Client: The target is a cupin domain-containing protein from Actinomycetes, and the binder is a 63-residue minibinder.
Target sequence: MSDLEPDLESATIITPGLNDLIEANPIKADAYYAKRVFVGSKGRVTHIAFDADIELKEHATPSPIMVQVPSGCIDFLVRGTPHRLGAGGILYLPADVPHAVHSVEPSHVIVTFLPLEI
Starting binder, the first template: QQQQEEAVYIKVKVNDKPFYFVAAVETKKEAKLLKEAFSALFWDLLAQGVDDVYFQVYFKRRR

A model of the two together, with the target as the first chain:
């Protein structure tokens, strides 16, 4: 019975709101801090807090990702083309597409790693 | 030569075990190179699903 059913708790709060997100991972000067905040059978969620003017060099991931910006502003660069995401911004990137990130201001970002499809 | 005002601090947490790396650097150019090198590794670490990744460069004030 329990093997075929999800946990009795059918929902998981990853963060109750923006203030809780900020308090859980405060931005620190000239730093970035990524925390894995959720692991499920179909994906995982990472919270990244970084100061302004942080550059994360170009890389490709083997998973598709969803990038959300609850607070701040980033440039999400795909093959040199910047896609600016302010607060409330959402971007989807397929697997294996090279990308880089530059924080325009102190930012909180949510990266969801999605499963590969058949 | 210039003063040694910078250190690089890195923390990576895997399966609830933290690993710390601290390196003194003698110039801002060395700190920048380490920052760029680790930023290239950052996404690989996230893709592997590590618990936490923390990076900071400290600029030590004179004393």
């Amino acid at each position: 019975m329990s093997d075929l059913e999800p946990d009795l708790e059918s929902a998981t709060i990853i963060t109750p709101g923006l203030n809780d997100l900020i308090e859980a991972n405060p931005i620190k000067a000239d730093a970035y801090y990524a925390k894995r905040v959720f692991v499920g059978s179909k994906g995982r969620v990472t919270h990244i807090a970084f100061d302004a003017d942080i550059e994360l060099k170009e890389h490709a991931t083997p998973s598709p990702i969803m990038v959300q910006v609850p607070s701040g502003c980033i440039d999400f660069l795909v093959r040199g083309t910047p896609h600016r995401l302010g607060a409330g911004g959402i971007l989807y990137l397929p697997a294996d597409v090279p990308h880089a990130v530059h924080s325009v201001e102190p930012s909180h970002v949510i990266v969801t790693f999605l499963p590969l499809e058949i | 030569q210039q003063q040694q005002e910078e250190a690089v601090y890195i923390k990576v947490k895997v399966n609830d075990k933290p690993f710390y790396f601290v390196a003194a650097v003698e110039t801002k150019k060395e700190a920048k190179l380490l920052k760029e090198a680790f930023s290239a590794l950052f996404w690989d670490l996230l893709a592997q699903g590590v618990d936490d990744v923390y990076f900071q460069v400290y600029f030590k004030r004179r004393r």
Structures and effects on binding alike are computed, not measured: each verdict reflects how a structure prediction model rated the interface. What happens with Lys35 to Phe, in the binder's helix 1?

Consultant: The template has no docking pose reliable enough to say what Lys35 touches. The mutation is predicted to impair binding. Phe35 brings no trustworthy pose either, so the contacts cannot explain the result; the swap trades a positive charge for a greasy ring.

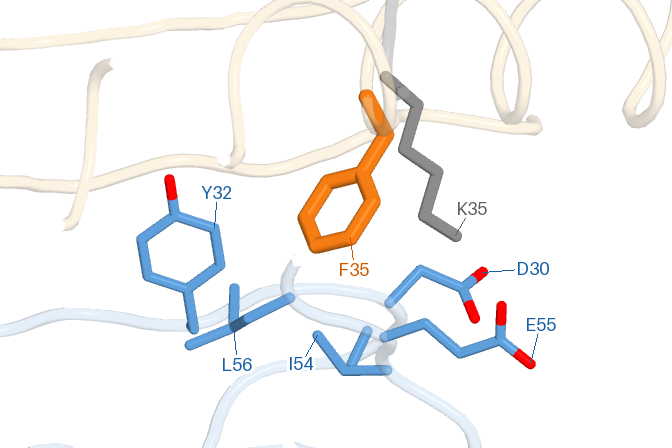
Close-up of binder Lys35 to Phe, old side chain gray and new one orange, with the target's Asp30, Tyr32, Ile54, Glu55 and Leu56 in blue. Here and below, any dashes link polar atoms that lie close in one sampled model; the text goes by what most predictions agree on, which may be fewer bonds.

Client: On the same template, take four mutations together: Gln48 to Leu at the end of helix 1, Gly49 to Tyr in the loop, and Phe55 to Leu and Phe59 to Leu in strand 3.

Consultant: None of the four old residues has a contact that can be read. The candidate is a poorer predicted binder. The model still settles on no dependable placement, so neither a cause nor a culprit can be named.

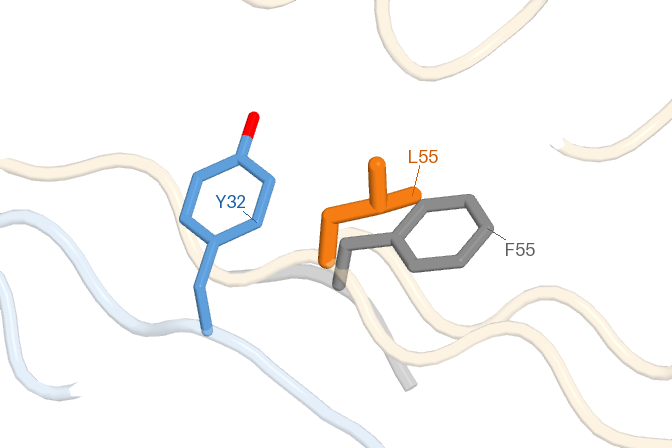
Close-up of binder Phe55 to Leu, with the target's Tyr32.

Client: Now Tyr54 to Asp alone, in strand 3, with the template unchanged?

Consultant: Tyr54's partners are unknown for want of a sound pose. The calculation disfavors the mutation. Asp54 gains no readable contacts; a small charged group replacing a large aromatic one may simply suit this position badly.

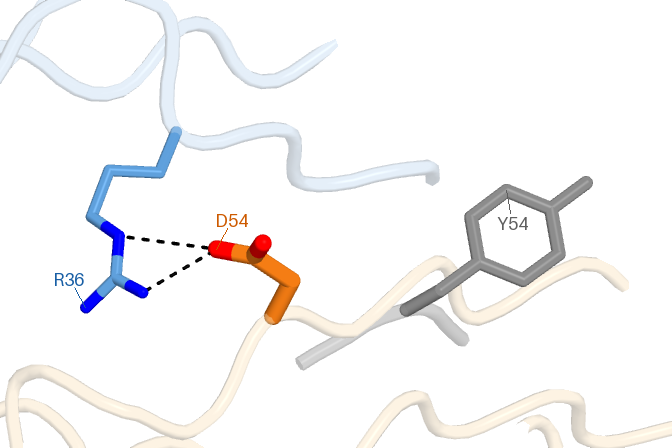
Close-up of binder Tyr54 to Asp, the old binder laid onto the new pose, with the target's Arg36.

Client: And Ser39 to Asn and Leu46 to Lys in helix 1, joined by Tyr54 to Leu?

Consultant: What these three touch in the template cannot be told. Together they are expected to reduce affinity. No reliable interface appears, and the blame cannot be divided among them.

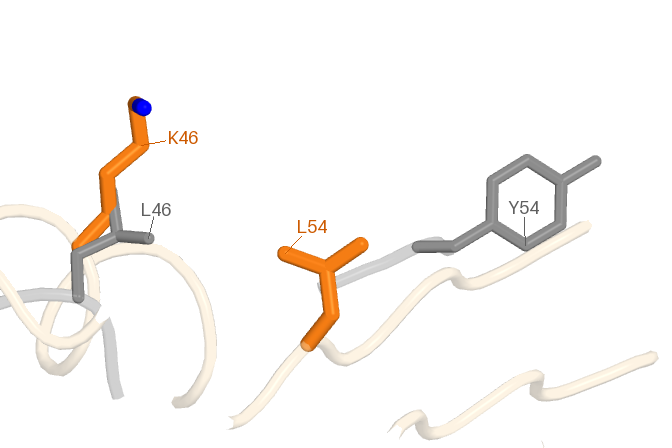
Close-up of binder Leu46 to Lys and Tyr54 to Leu, the old binder laid onto the new pose, with no target residue near enough to be drawn.

Client: What about Phe38 to Glu and Phe42 to Tyr in helix 1, with Asp51 to Glu at the start of strand 3?

Consultant: Their starting contacts are equally uncertain. The set is computed to be unfavorable. With no firm pose afterward, the most one can infer is that a charge at 38 or a hydroxyl at 42 may sit poorly on a greasy helix face.

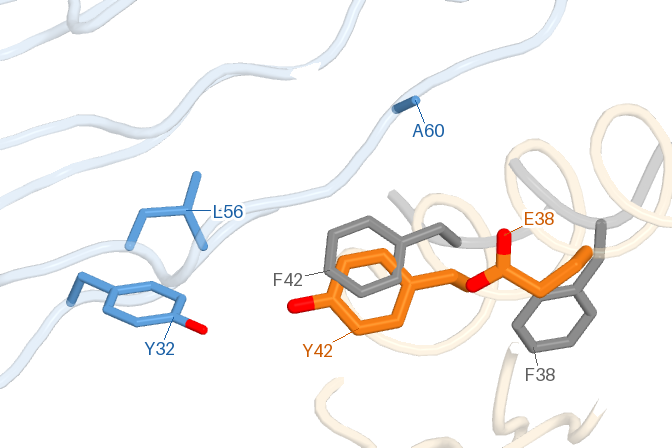
Close-up of binder Phe42 to Tyr and Phe38 to Glu, the old binder laid onto the new pose, with the target's Tyr32, Leu56 and Ala60.

Client: Next is Gln56 to Lys alone, in strand 3.

Consultant: Gln56 has no contact we can trust. The mutation is predicted to leave binding about the same, so it is not carried forward. Both side chains are long and polar, which may be why little changes, though no clear pose shows it.

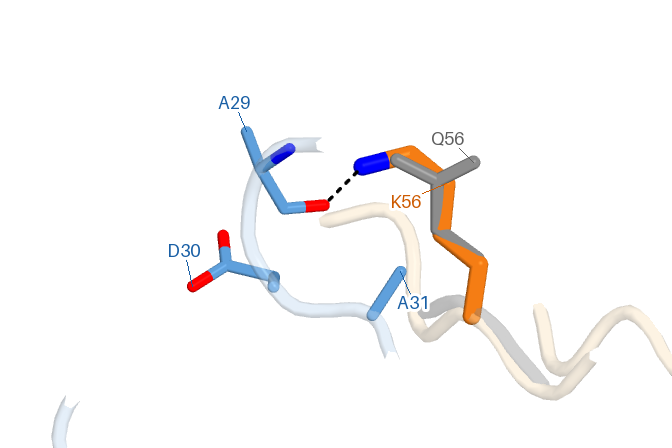
Close-up of binder Gln56 to Lys, with the target's Ala29, Asp30 and Ala31.

Client: Then Lys11 to Glu in strand 1, Gly49 to Asp in the loop, and Phe55 to Tyr and Phe59 to Arg in strand 3?

Consultant: The template offers no dependable contacts for any of them. As a group they are predicted to impair binding. The new side chains cannot be placed with confidence, so the reason stays open.

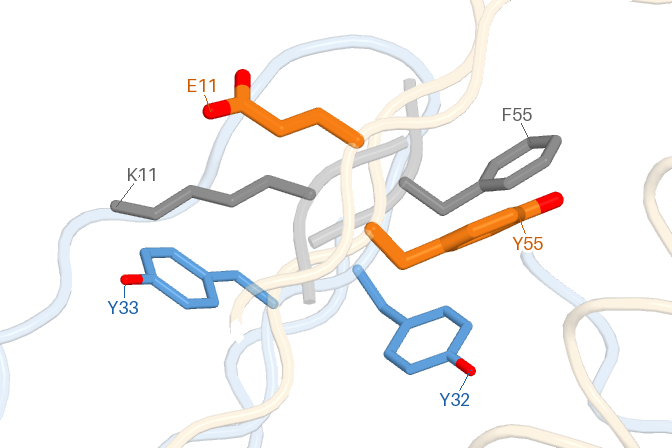
Close-up of binder Phe55 to Tyr and Lys11 to Glu, with the target's Tyr32 and Tyr33.

Client: Val50 to Glu, in the loop before strand 3?

Consultant: Val50's surroundings are unresolved. This candidate is a poorer predicted binder. Glu50 is larger and charged where valine is compact and greasy, but no contact confirms that this is the cause.

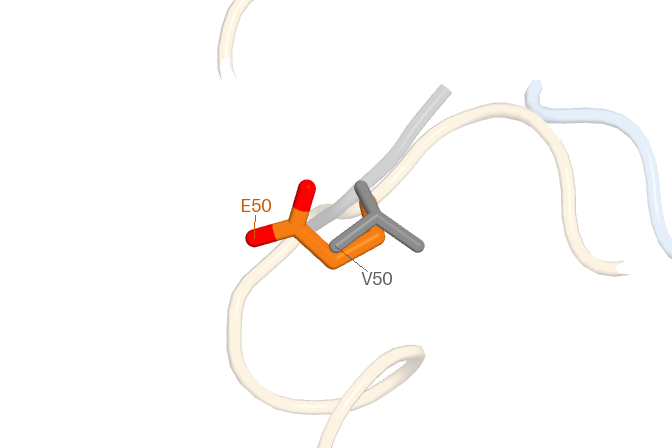
Close-up of binder Val50 to Glu, with no target residue near enough to be drawn.

Client: Consider Glu36 to Trp and Ser39 to Asn in helix 1, plus Val53 to Tyr in strand 3.

Consultant: No contacts can be assigned to the old trio. The combination is disfavored by the calculation. Nothing readable replaces them; all three mutations add bulk, but their effects cannot be separated.

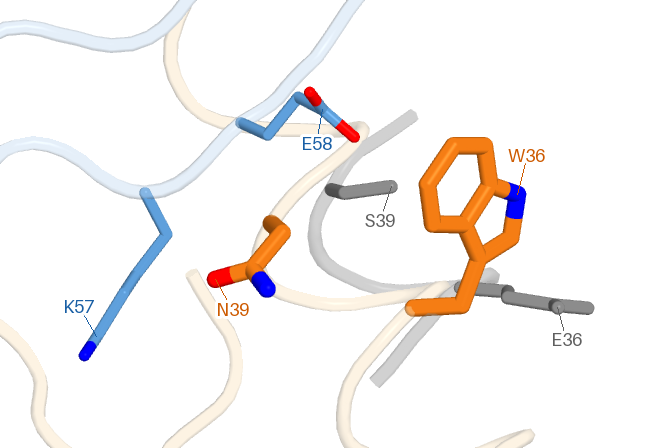
Close-up of binder Ser39 to Asn and Glu36 to Trp, the old binder laid onto the new pose, with the target's Lys57 and Glu58.

Client: Now Phe38 to Thr and Ala40 to Glu in helix 1, with Asp52 to Thr and Tyr54 to Phe in strand 3?

Consultant: Again, the old contacts are unknown. The candidate is expected to have reduced affinity. One plausible factor is the loss of the negative charge at 52, but four mutations moved at once and no pose settles it.

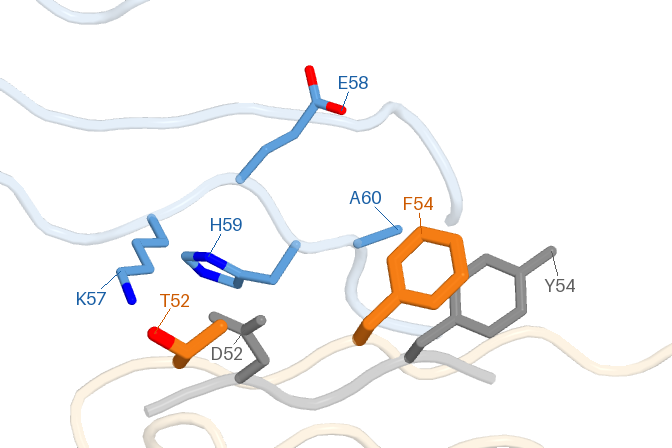
Close-up of binder Asp52 to Thr and Tyr54 to Phe, the old binder laid onto the new pose, with the target's Lys57, Glu58, His59 and Ala60.

Client: Ala47 to Asp alone, near the end of helix 1?

Consultant: Ala47 starts with no readable contacts. The mutation is predicted to improve binding, and it becomes part of the template. A confident pose now appears: Asp47 hydrogen-bonds to the target's His59 and Thr61, packs against both and Pro62, and its backbone bonds to Arg44. Alanine has no polar side-chain group to make such bonds, which likely explains the gain.

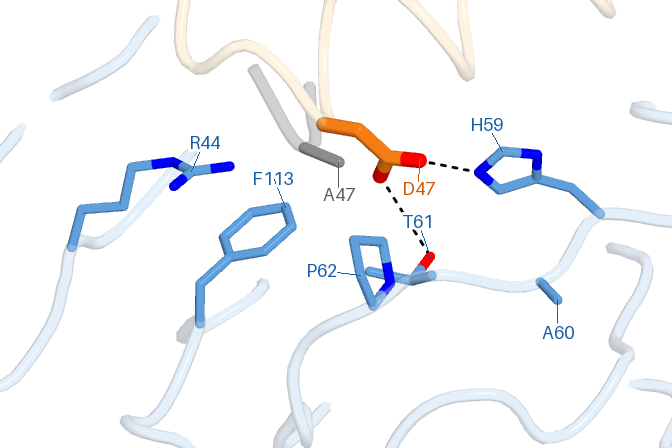
Close-up of binder Ala47 to Asp, with the target's Arg44, His59, Ala60, Thr61, Pro62 and Phe113.

Client: From this new template, try Asp47 back to Ala, Gly49 to Pro in the loop and Val57 to Ile in strand 3.

Consultant: Asp47 has the contacts just described; the backbones of Gly49 and Val57 hydrogen-bond to the target's Arg36 and Asp30. The trio is computed to be strongly unfavorable, and the confident pose is gone. Losing Asp47's polar group probably contributes, given the previous candidate, but the shares of the other two are unknown.

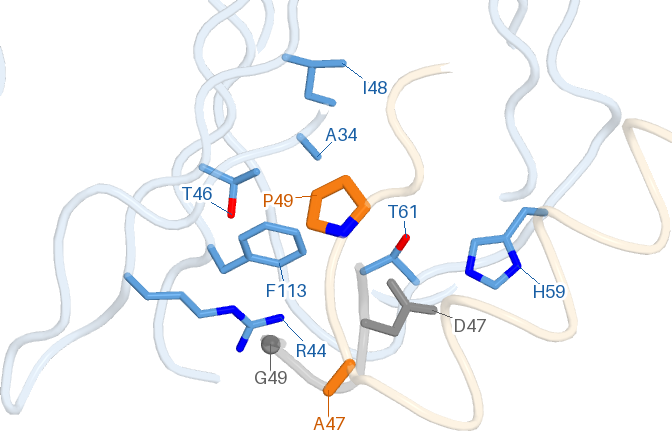
Close-up of binder Asp47 to Ala and Gly49 to Pro, the variant laid onto the template's pose, with the target's Ala34, Arg44, Thr46, Ile48, His59, Thr61 and Phe113.

Client: Keeping Asp47, what does Asp52 to Glu do in strand 3?

Consultant: Asp52 rests against the target's Tyr33 and Lys35. The longer acid is favored by the calculation and joins the template. Glu52 keeps both neighbors and adds a hydrogen bond to Tyr33, probably thanks to its extra reach. Elsewhere, binder Ser39 and Leu46 gain packing on Lys57 and Thr46, while binder Trp43 loses its contacts with Lys57 and His99.

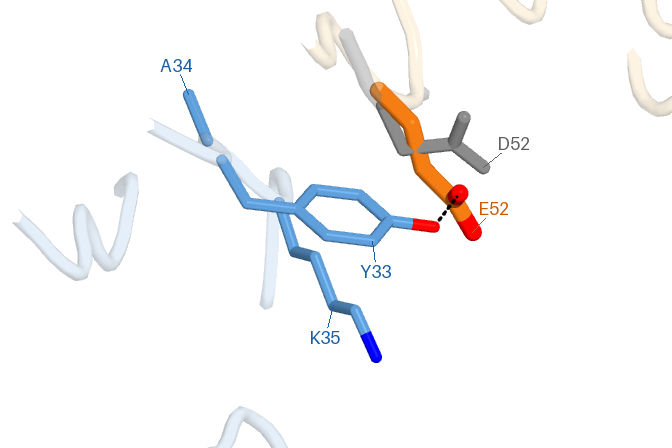
Close-up of binder Asp52 to Glu, with the target's Tyr33, Ala34 and Lys35.

Client: Next, three strand 3 mutations: Tyr54 to Phe, Phe55 to Val and Val57 to Lys.

Consultant: Tyr54 packs on the target's Lys28 and Tyr33, Phe55 on Tyr32. The backbones of 55 and 57 pair with Tyr32 and Asp30. The set is a better predicted binder and is carried forward. Phe54 also reaches Ala31, while Val55 and Lys57 keep the old contacts. Trp43 regains its bond to the backbone of Lys57 and its packing on His99; the packing gained by Ser39 and Leu46 goes. A greasier residue at 54 may help, but no single mutation earns the credit.

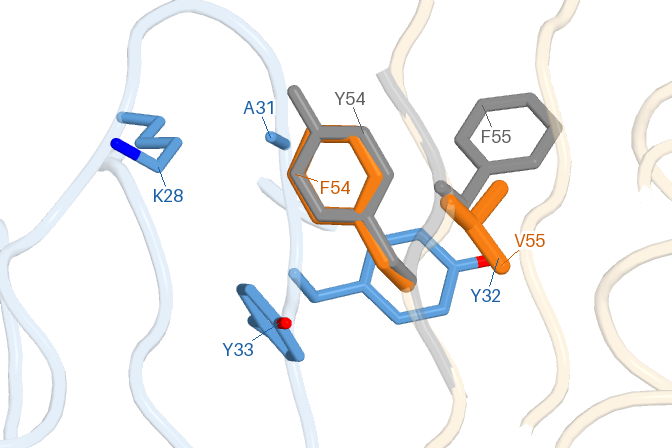
Close-up of binder Tyr54 to Phe and Phe55 to Val, with the target's Lys28, Ala31, Tyr32 and Tyr33.

Client: Val50 to Tyr, in the loop?

Consultant: Val50 only grazes the target's Arg36. Even so, the mutation is predicted to impair binding severely, and the model loses its confident pose. Tyrosine, like the glutamate tried here earlier, is bulkier than valine, so limited room is a reasonable guess.

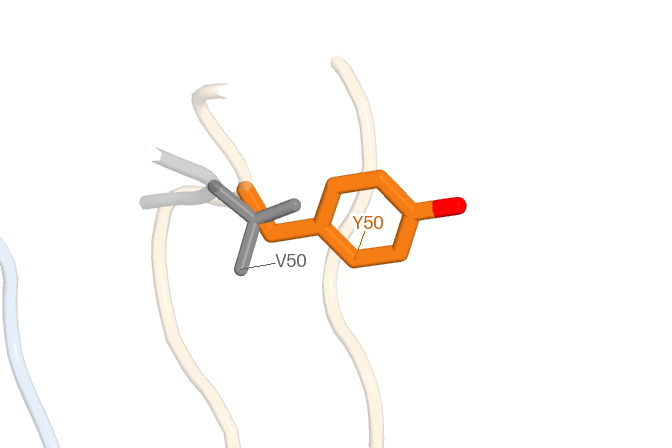
Close-up of binder Val50 to Tyr, with no target residue near enough to be drawn.

Client: Then Phe38 to Trp, Ser39 to Thr and Asp47 to Val in helix 1, with Glu52 back to Asp in strand 3?

Consultant: Phe38 lightly brushes the target's Tyr32. Ser39 packs on Leu56 and its side chain bonds to the backbone of Lys57. Asp47 and Glu52 hold their polar contacts. The candidate is a far poorer predicted binder, with no reliable pose left. Valine cannot replace Asp47's hydrogen bonds, a likely part of the loss.

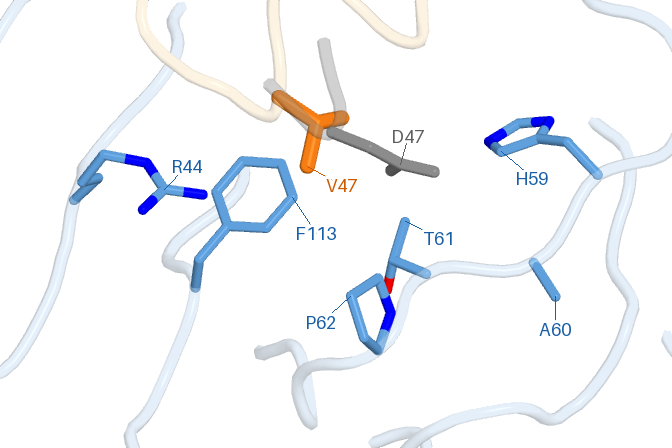
Close-up of binder Asp47 to Val, with the target's Arg44, His59, Ala60, Thr61, Pro62 and Phe113.

Client: Now Asn15 to Asp in a loop, Leu46 to Val in helix 1, and Gln56 to Lys and Lys57 to His in strand 3.

Consultant: Asn15 has no lasting target contact. Leu46 packs on the target's Ala34, and its backbone bonds to Arg44. Gln56 packs on Ala31 and bonds through its side chain to the backbone of Ala29; Lys57 pairs with Asp30 through its backbone. Together the mutations are expected to enhance affinity, and all four enter the template. Val46 now packs on Phe113 instead of Ala34, while 56 and 57 keep their contacts. Trp43 gains Ile48 but gives up Lys57 and His99. The smaller greasy side chain at 46 may fit better, though the credit is shared.

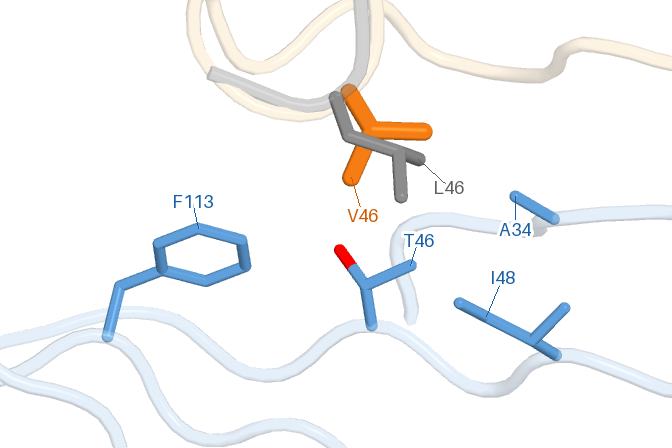
Close-up of binder Leu46 to Val, with the target's Ala34, Thr46, Ile48 and Phe113.

Client: On that template, take Val46 to Glu and Asp47 to Leu in helix 1, with Glu52 to Leu and Lys56 to His in strand 3.

Consultant: The old residues hold Phe113, the His59 to Pro62 stretch, Tyr33 with Lys35, and Ala29 with Ala31, respectively. The calculation strongly disfavors the swap, and no trustworthy pose remains. Polarity is reversed at 46, 47 and 52, which probably costs contacts on both sides of the interface.

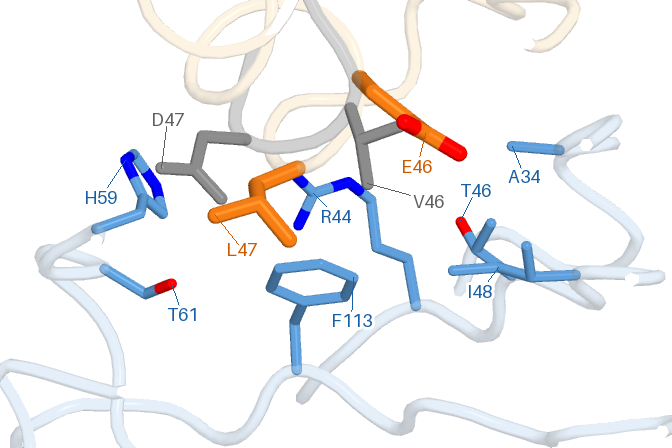
Close-up of binder Asp47 to Leu and Val46 to Glu, the variant laid onto the template's pose, with the target's Ala34, Arg44, Thr46, Ile48, His59, Thr61 and Phe113.

Client: And Asp51 to Asn, Val53 to Ile, Phe54 to Ser and Lys56 to Leu, all in strand 3?

Consultant: Asp51 forms a salt bridge and a backbone pairing with the target's Arg36; Val53 pairs with Ala34. Phe54 packs on Lys28, Ala31 and Tyr33, and Lys56 bonds to the backbone of Ala29. The set is predicted to impair binding greatly. The backbone pairings survive, but the salt bridge goes, Ser54 keeps only Tyr33, and Leu56 swaps its old contacts for packing on Lys28. New bonds from binder Lys35 and Ser39 do not make up for it. Lost charge and aromatic surface are the likely reasons, in unknown proportion.

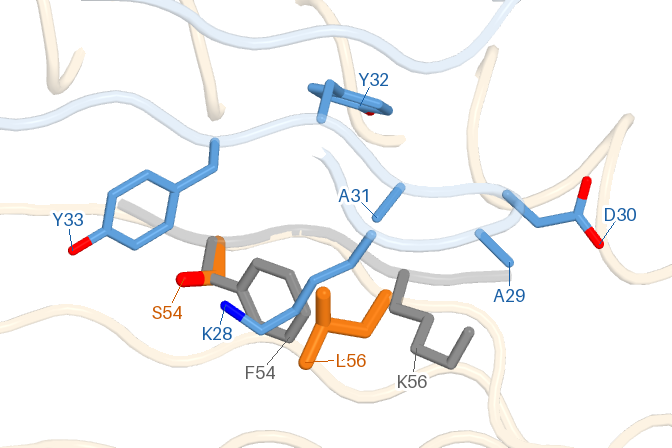
Close-up of binder Phe54 to Ser and Lys56 to Leu, with the target's Lys28, Ala29, Asp30, Ala31, Tyr32 and Tyr33.

Client: Which design stands as the best?

Consultant: The template that gained Asp15, Val46, Lys56 and His57, on top of Asp47, Glu52, Phe54 and Val55. It is a far better predicted binder than the start.
Best design: QQQQEEAVYIKVKVDDKPFYFVAAVETKKEAKLLKEAFSALFWDLVDQGVDEVFVKHYFKRRR

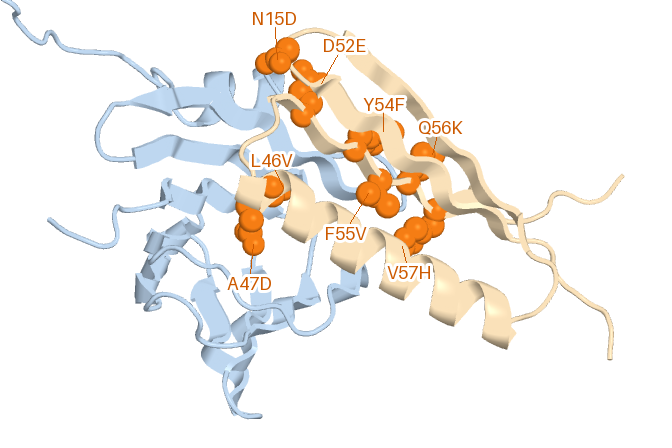
The whole complex, target pale blue and binder pale orange, with side chains that differ from the start as orange spheres.

Client: So what does this target want from a binder?

Consultant: The predictions favor a helix and an edge strand working together. On the helix, position 47 wants an acid for His59 and Thr61; Ala, Val and Leu all fare worse there, though only the alanine comparison is isolated. Position 46 seems to want a modest greasy side chain near Phe113, as both charged versions sit in losing sets. Phe42 and Trp43 cover the greasy patch around Ile48 and Leu56, and Glu36 forms a salt bridge with Lys57.

Strand 3 pairs with the target's residues 30 to 36. Position 52 favors Glu over Asp, beside Tyr33 and Lys35. Asp51 suits Arg36. Position 54 appears to want an aromatic ring: Asp fails alone, and Leu and Ser fail in company. Position 56 accepts Gln or Lys, while 57 tolerates several side chains because its recorded contact is through the backbone.

Avoid bulk at Val50, where both larger residues fail alone. It also looks wise to leave Gly49 as it is, since every set that changes it loses, though never in isolation.